The target is YedF, a sulfurtransferase-like selenium metabolism protein from Bacillota, and the binder is an antibody Fv.

Target sequence: MFNQKNESAVTAWATGLQTVVALGSDTMGAGDDQLGRVLMKSFLYTLTQLHCQPEALVLYNSAVKLAEEGAESVEDLRKLEEQGIRILVCGTCLNYFELTDRLAAGRVSNMYEITETLHAAGSVIRP

Starting design: VH: EVQLVESGGGLVQPGGSLRLSCAASGFTFSYYVMNWVRQAPGKGLEWVGFIRSKSKGETTEYSTSVKGRFTISRDNSKNTLYLQMNSLRAEDTAVYYCAREGGSRSLAFWGQGTLVTVSS VL: DIQMTQSPSSLSASVGDRVTITCRASSSVKAVHWYQQKPGKAPKLLIYDTSRLESGVPSRFSGSGSGTDYTLTISSLQPEDFATYYCQQRDEYTNTFGQGTKLEIK

Here is the predicted structure of the unmutated complex.
């Protein structure tokens, strides 16, 4: 049967290159906040257009505001979800900003799941 | 570009009814909380109410000054927000604005308003 | 309901002046938003979440505050800043505006 390849096949699945985008702020980069918000909008739009897309986005700290009702980024975030990309939003962060009931894209997650997702990633992009 | 255009304002008798419409374009209407805000002539802004997005069940909240008399609704297939006003009073005379929420429950986009006059 | 009280109700200032408008909440709030309204026009969002400039708003506008006390500052008044300014507190269920501050340019 498959006795010789049993553990190797499982290991190959676990080591596959999977890209995760980690967003820790509602701005792309640091420096000028208004420019950083413009850049973040452009970055998320660009992700919707790529052929090779990330498997997941994780949002924590002020990045959870990107998924808030009324945020300009909600359109692109929902498009990414429709394209099959997981969007994990830190529940503790939502609660801190009083946004728990105003999430408009992604799903509520926790630091354990977010940490596991980042740890299992083959590549992590932090823009 | 986000655009909001109100219509349906006019002159109405006390105790009468009127329905306002707000035509929306330039965004995915069903994703957003929509608000009505009014301004009596020469007075400040007064929030009337809002209706939640489709994903939040399109539930409504109203100021105490209009609760029970006004009803906010939306038709997501027509990108249109409505305000049904019943049992109108002289103090309801105002310009009525349609507004879309932005971040932090701010009112980031506004229409130009429609005038409602309640007078005998 | 939370009441929002603005001060002053009106003021006159010259081009180039630094202007400060205050907004006091009847109880502690998390943040306020600031709007500009010119005669015959709809309000325009200037600052949201206390201190964040809305896109396209000049950097001479700034906001600050916490708890019950919030301010809008115009660092160098321009002729186009003649308007009425409103603060607004946010609530999960309601929105409350201040009564407005009319700014006249001398």
């Amino acid at each position: 049967m498959f006795n010789q390849k049993n553990e190797s096949a499982v290991t190959a699945w676990a080591t596959g290159l999977q890209t995760v985008v980690a967003l820790g702020s509602d701005t792309m980069g640091a420096g000028d906040d208004q420019l950083g918000r413009v850049l973040m909008k452009s970055f998320l739009y660009t992700l919707t257009q790529l052929h090779c897309q990330p498997e997941a986005l994780v949002l924590y700290n002020s990045a959870v505001k990107l998924a808030e009702e009324g945020a300009e980024s909600v359109e692109d975030l929902r498009k990414l979800e429709e394209q099959g990309i997981r969007i994990l939003v830190c529940g503790t962060c939502l609660n801190y900003f009083e946004l728990t009931d105003r999430l408009a894209a992604g799903r509520v997650s926790n630091m354990y799941e977010i940490t596991e997702t980042l740890h299992a990633a083959g590549s992590v992009i932090r823009p | 570009e986000v655009q909001l255009v109100e219509s349906g304002g006019g002159l109405v008798q006390p105790g009468g009814s009127l329905r306002l419409s707000c035509a929306a374009s330039g965004f995915t209407f069903s994703y957003y909380v929509m608000n009505w805000v009014r301004q009596a002539p020469g007075k400040g802004l007064e929030w009337v109410g809002f209706i939640r997005s489709k994903s939040k069940g399109e539930t409504t909240e109203y100021s105490t000054s209009v609760k029970g008399r006004f009803t906010i609704s939306r038709d997501n297939s027509k990108n249109t927000l409505y305000l049904q006003m019943n049992s109108l009073r002289a103090e309801d005379t105002a310009v009525y604005y349609c507004a879309r929420e932005g971040g932090s429950r701010s009112l980031a986009f506004w229409g130009q308003g429609t005038l409602v006059t309640v007078s005998s | 309901d939370i009441q929002m009280t603005q001060s002053p109700s009106s003021l006159s200032a010259s081009v180039g002046d630094r202007v400060t408008i205050t907004c006091r909440a009847s109880s502690s709030v998390k943040a306020v938003h600031w709007y500009q309204q010119k005669p015959g026009k709809a309000p325009k969002l200037l600052i949201y979440d206390t201190s964040r400039l809305e896109s396209g708003v000049p950097s001479r506008f700034s906001g600050s505050g916490s708890g019950t006390d919030y301010t809008l500052t115009i660092s160098s008044l321009q002729p186009e800043d003649f308007a009425t300014y409103y603060c607004q507190q946010r609530d999960e269920y309601t929105n409350t505006f201040g009564q407005g501050t009319k700014l006249e340019i001398k």

The site is highly charged, spanning an acidic loop from Glu68 to Glu72, helical Glu75 and Arg78, and a loop carrying Arg102. Binder residues are labelled VH or VL and numbered sequentially along each chain; unlabelled residues are the target's. All structures and binding outcomes here are computed rather than measured.

## VH S55D

Q: VH Ser55, in CDR-H2, only grazes Arg78. Is the binder improved by S55D?

A: It appears so, and this candidate becomes the baseline. VH Asp55 forms a salt bridge with Arg78, which probably explains the predicted gain.

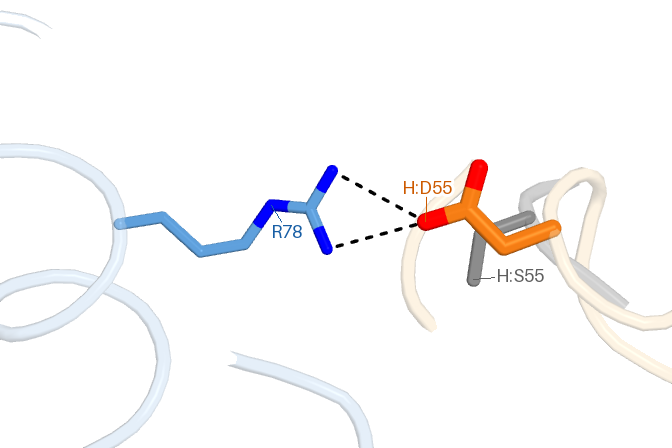
VH S55D beside Arg78, with the old side chain gray, the new one orange and target residues blue. Each close-up shows one of several predicted models, with close polar atoms joined by dashes; the text goes by what most predictions agree on, which may be fewer bonds.

## VH D55L

Q: Does D55L, replacing that partner of Arg78, strengthen or weaken the complex?

A: It is predicted to weaken it, so aspartate stays. Leucine rests against Ala104, but this nonpolar contact apparently cannot replace the charge pair.

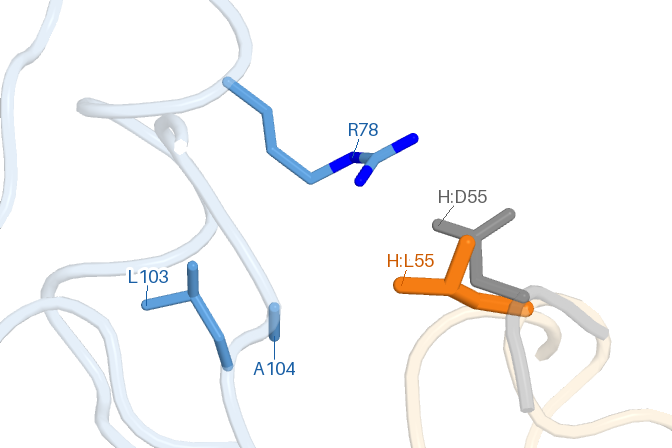
VH D55L near Arg78, Leu103 and Ala104.

## VH Y32W, K56G, R105S

Q: VH Tyr32 contacts Gly70 and hydrogen-bonds to Glu75, VH Lys56 touches Glu69, Arg102 and Leu103, and VH Arg105 lies against Arg102. Do Y32W, K56G and R105S make a stronger binder than the baseline?

A: No, a far weaker one is predicted, with no reliable pose. Blame cannot be divided among the three.

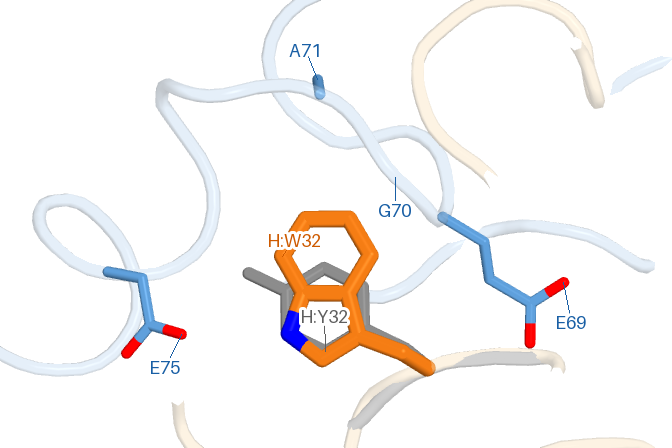
VH Y32W, overlaid on the earlier pose, near Gly70 and Glu75.

## VH E101W

Q: VH Glu101, in CDR-H3, forms a salt bridge with Arg102. Does E101W hurt or help?

A: It hurts predicted binding badly, leaving no trustworthy pose. Tryptophan removes the charge and adds bulk, and either could be responsible.

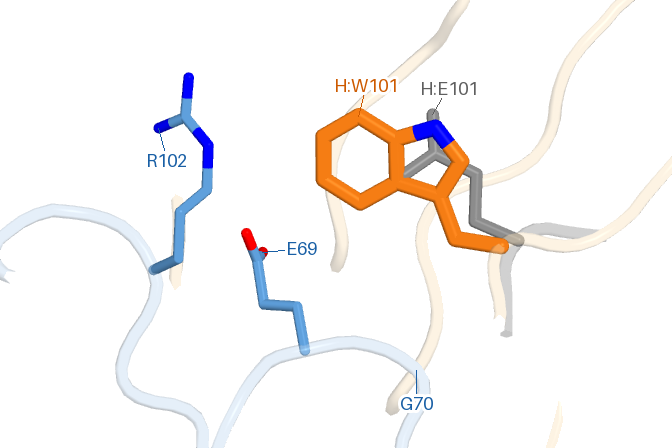
VH E101W near Glu69, Gly70 and Arg102.

## VH Y31I, S104G; VL E54Q

Q: VH Tyr31 leans on Glu75 and hydrogen-bonds to Arg78, VH Ser104 bonds to Glu68 through its backbone, and VL Glu54 has no steady contact. Should Y31I, S104G and E54Q be avoided?

A: No, together they boost predicted binding and enter the baseline. Isoleucine packs against Arg78, glycine keeps the backbone bond, and glutamine stays uninvolved. VH Arg100 loses a hydrogen bond to Gly70 and VL Asp49 a salt bridge to Lys65, so the contacts do not explain the gain.

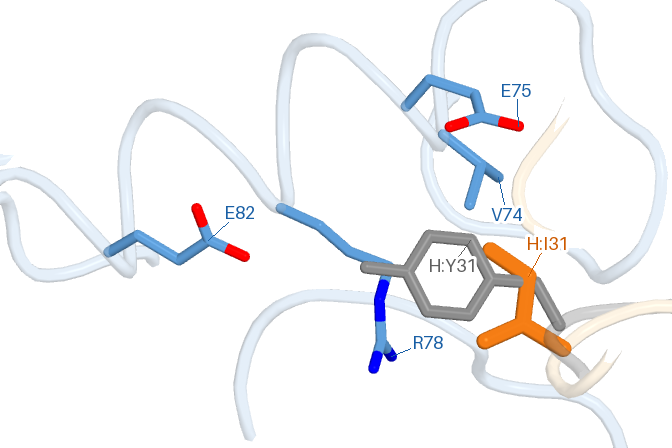
VH Y31I near Val74, Glu75 and Arg78.

## VH S53K

Q: VH Ser53, in CDR-H2, just brushes Glu69. Can S53K out-bind the baseline?

A: No, it is predicted to fall far short. Lysine forms a salt bridge with Glu69, but VH Lys56 switches its hydrogen bond from the Leu103 backbone to that of Asp101, and VH Tyr32 stops packing against Glu75. The longer side chain may disturb its neighbours.

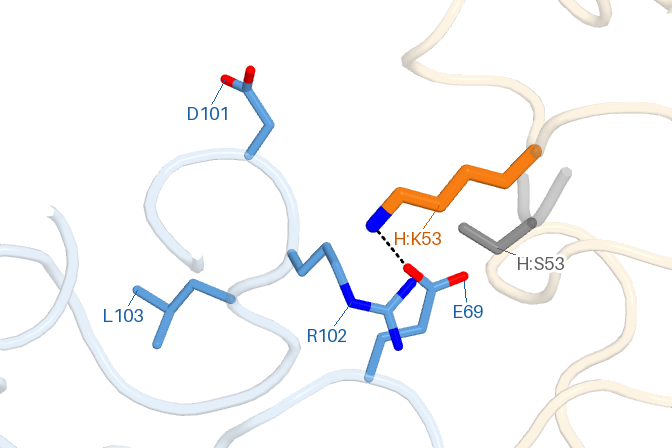
VH S53K near Glu69, Asp101 and Leu103.

## VH F27H, Y32F, R105F

Q: VH Phe27 grazes Glu75, VH Tyr32 hydrogen-bonds to it, and VH Arg105 meets Arg102. Is the binder improved by F27H, Y32F and R105F?

A: It appears not; predicted binding worsens sharply. Packing largely survives, but VH Phe32 lacks the hydroxyl that bonds to Glu75, a plausible though unisolated cause.

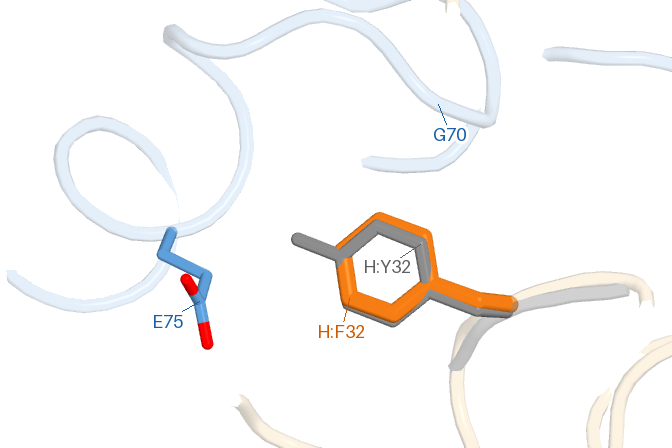
VH Y32F beside Gly70 and Glu75.

## VL A31G, D91S, E92D

Q: VL Ala31 in CDR-L1, and VL Asp91 and Glu92 in CDR-L3, make no steady target contact. Do A31G, D91S and E92D strengthen or weaken the complex?

A: They strengthen it in the prediction and join the baseline. The replacements make no steady contact either, so any effect is presumably indirect, perhaps through loop shape or reduced negative charge.

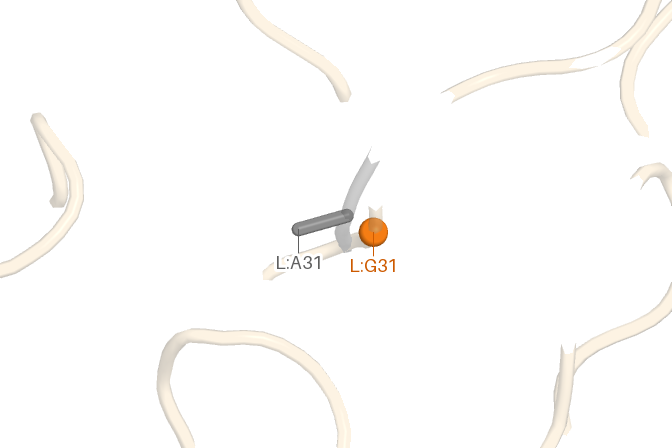
VL A31G, with no target residue close enough to draw.

## VH F27A, I31G, S53N

Q: VH Phe27 skims Glu75, VH Ile31 rests on Arg78, and VH Ser53 now hydrogen-bonds to Glu69. Do F27A, I31G and S53N give a stronger binder?

A: No, the expected binding is much weaker, and the pose is uncertain. Removing two nonpolar side chains may destabilize CDR-H1, though asparagine could also contribute.

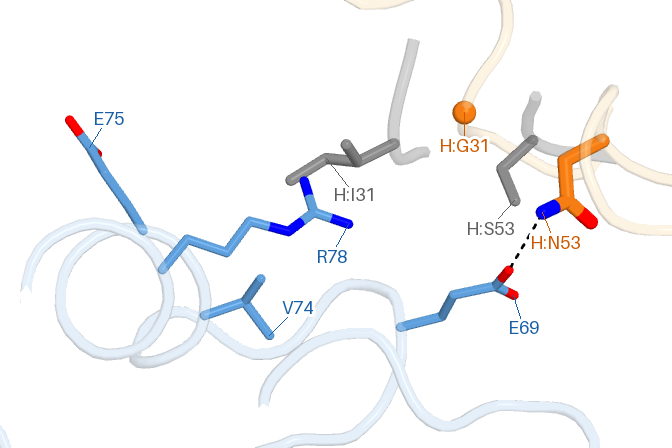
VH I31G and S53N near Glu69, Glu75 and Arg78.

## VH I31K

Q: VH Ile31, in CDR-H1, packs against Arg78. Does I31K hurt or help?

A: It hurts predicted binding severely and is discarded. Lysine puts positive charge beside Arg78, while VH Thr28 loses both hydrogen bonds to Glu75, suggesting that the loop's fit suffers.

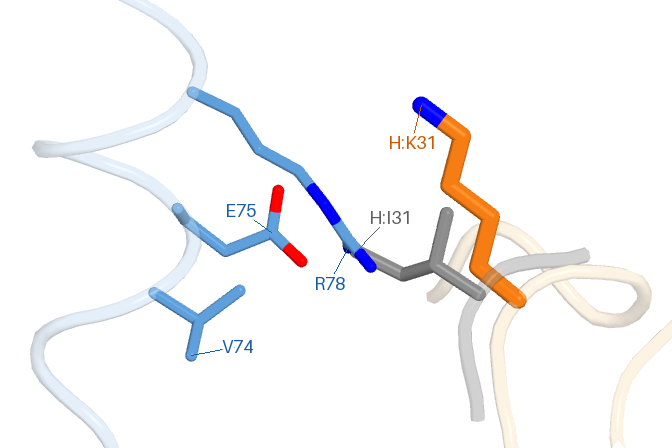
VH I31K near Val74, Glu75 and Arg78.

## VH Y32M

Q: VH Tyr32 packs against Gly70 and Glu75, hydrogen-bonding to the latter. Should Y32M be avoided?

A: Yes, predicted binding drops. Methionine hardly reaches either residue, and new contacts, including a salt bridge from VH Arg52 to Glu69, do not compensate. Tyrosine's ring and hydroxyl probably both contribute.

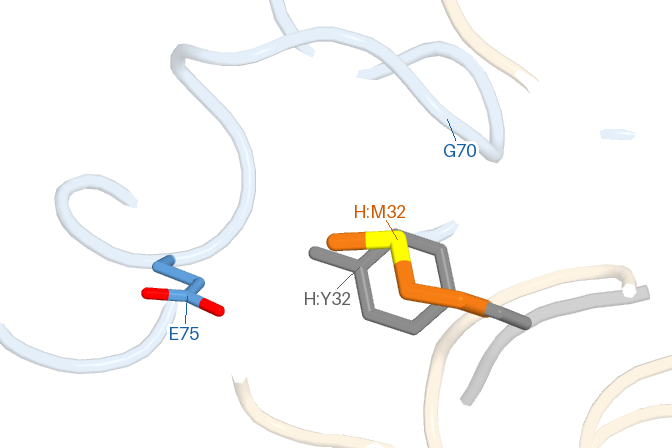
VH Y32M beside Gly70 and Glu75.

## VH S53R, G104K, R105I

Q: VH Ser53 bonds to Glu69, the VH Gly104 backbone bonds to Glu68, and VH Arg105 touches Arg102. Can S53R, G104K and R105I out-bind the baseline?

A: No, the computed binding falls well short. Arginine pairs with Glu69, lysine reaches the Phe97 backbone, and isoleucine packs against Arg102. Yet VH Lys56 loses its Leu103 bond, as with S53K, hinting at crowding in CDR-H2.

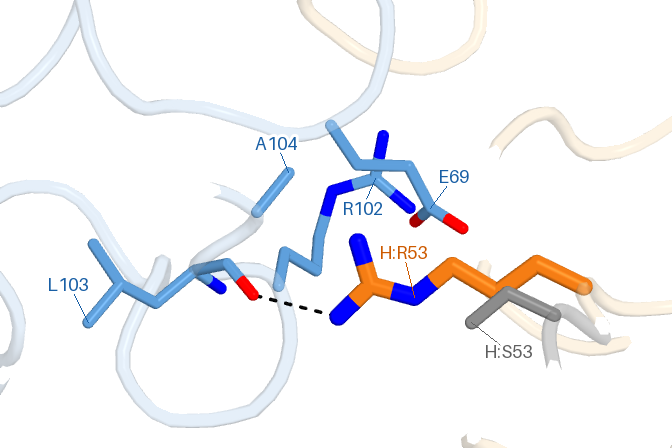
VH S53R near Glu69, Arg102, Leu103 and Ala104.

## VH G103D

Q: VH Gly103, in CDR-H3, lightly touches Glu68 through Ala71. Is the binder improved by G103D?

A: It appears not; predicted binding is far worse, with no dependable pose. Aspartate probably meets both tight space and repulsion from the acidic loop.

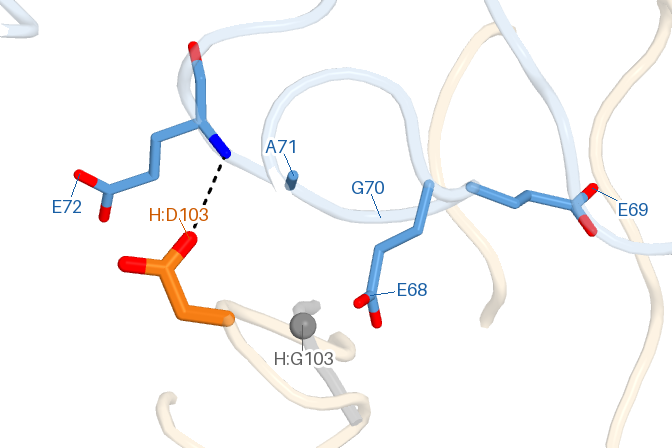
VH G103D beside the target loop from Glu68 to Glu72.

## VH G102P

Q: VH Gly102 skims Glu69, Gly70 and Arg102. Does G102P strengthen or weaken the complex?

A: It is predicted to weaken it greatly. The pose shifts, and VH Thr28 and Tyr32 each lose a hydrogen bond to Glu75. Proline likely forbids a backbone shape that glycine allows.

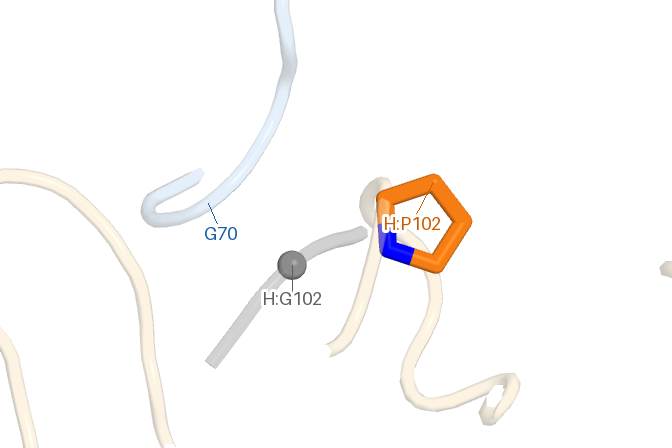
VH G102P beside Gly70.

## VH S53R, G104R, R105F

Q: VH Ser53, Gly104 and Arg105 contact Glu69, Glu68 and Arg102, respectively. Do S53R, G104R and R105F make a stronger binder?

A: No, a much weaker one is expected. VH Arg104 reaches Phe97 and Leu99, and VH Phe105 lies against Arg102. VH Arg53 pairs with Glu69 but nears the like-charged Arg78, and VH Lys56 again loses its Leu103 bond. Crowding may recur, although no mutation is isolated.

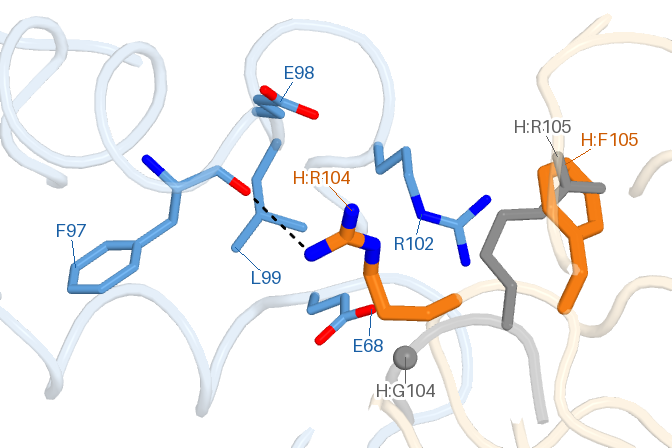
VH G104R and R105F near Glu68, Phe97, Leu99 and Arg102.

## VH I31R

Q: The baseline retains VH Ile31 against Arg78. Does I31R hurt or help?

A: It hurts predicted binding. Arginine gains a salt bridge with Glu75, perhaps softening the loss, but sits beside the positive Arg78, and VH Thr28 loses its bonds to Glu75.

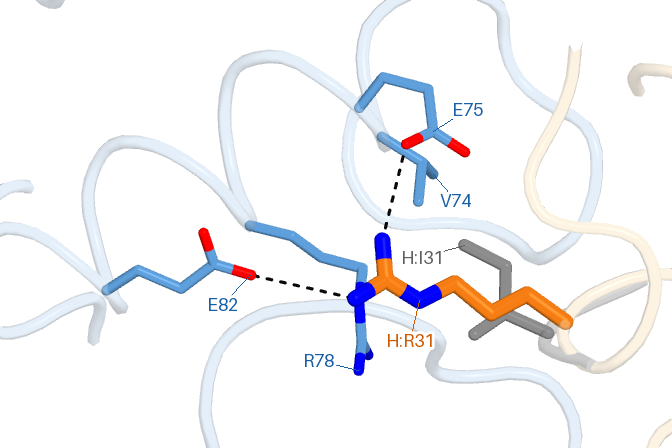
VH I31R near Glu75, Arg78 and Glu82.

## VH I31E

Q: Should I31E, which puts an acid at this same contact with Arg78, be avoided?

A: Yes, predicted binding drops steeply. Glutamate forms a salt bridge with Arg78, but VH Thr28 and Tyr32 lose their hydrogen bonds to Glu75. Long side chains of either charge seem to disrupt that network.

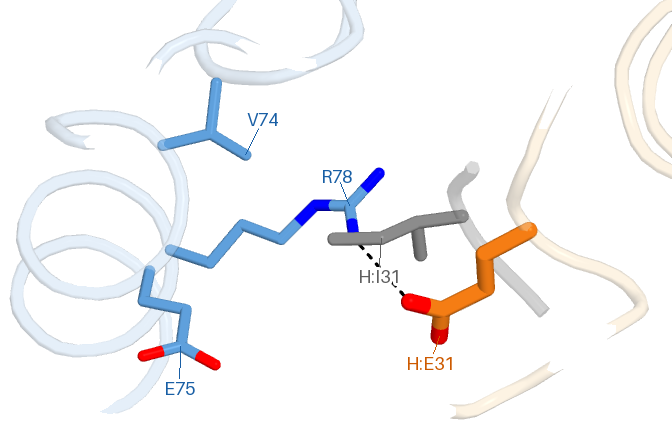
VH I31E near Val74, Glu75 and Arg78.

## What the predictions favor

The best design carries VH Y31I, S55D and S104G with VL A31G, E54Q, D91S and E92D. It has a confidently modelled interface and is predicted to bind far better than the start.

Final design: VH: EVQLVESGGGLVQPGGSLRLSCAASGFTFSIYVMNWVRQAPGKGLEWVGFIRSKDKGETTEYSTSVKGRFTISRDNSKNTLYLQMNSLRAEDTAVYYCAREGGGRSLAFWGQGTLVTVSS VL: DIQMTQSPSSLSASVGDRVTITCRASSSVKGVHWYQQKPGKAPKLLIYDTSRLQSGVPSRFSGSGSGTDYTLTISSLQPEDFATYYCQQRSDYTNTFGQGTKLEIK

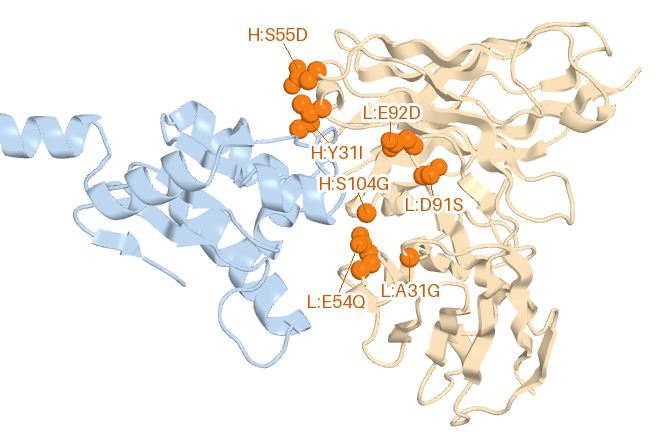
The final complex, with the target pale blue, the binder pale orange and changed side chains as orange spheres.

The predictions favor holding Glu75 with hydrogen bonds from VH Thr28 and Tyr32, and meeting Arg78 with an uncharged side chain such as VH Ile31. Aspartate is preferred at VH 55, although its salt bridge is not among the final model's contacts. Small VH Ser53 suits Glu69, beside the bond from VH Lys56 to Leu103, and VH Glu101 supplies an acid for Arg102.

Glycines at VH 102 and 103 fit the acidic loop, while VH 104 binds Glu68 through its backbone. VH Arg105 remains despite facing a like charge, but is never mutated alone. VL Lys30 and Arg52 add salt bridges to Glu98 and Asp26, and neither is tested.

The predictions disfavor charge at VH 31, long basic side chains at VH 53, proline at VH 102 and aspartate at VH 103. On this target, a new salt bridge seems a poor trade whenever it costs the surrounding hydrogen bonds.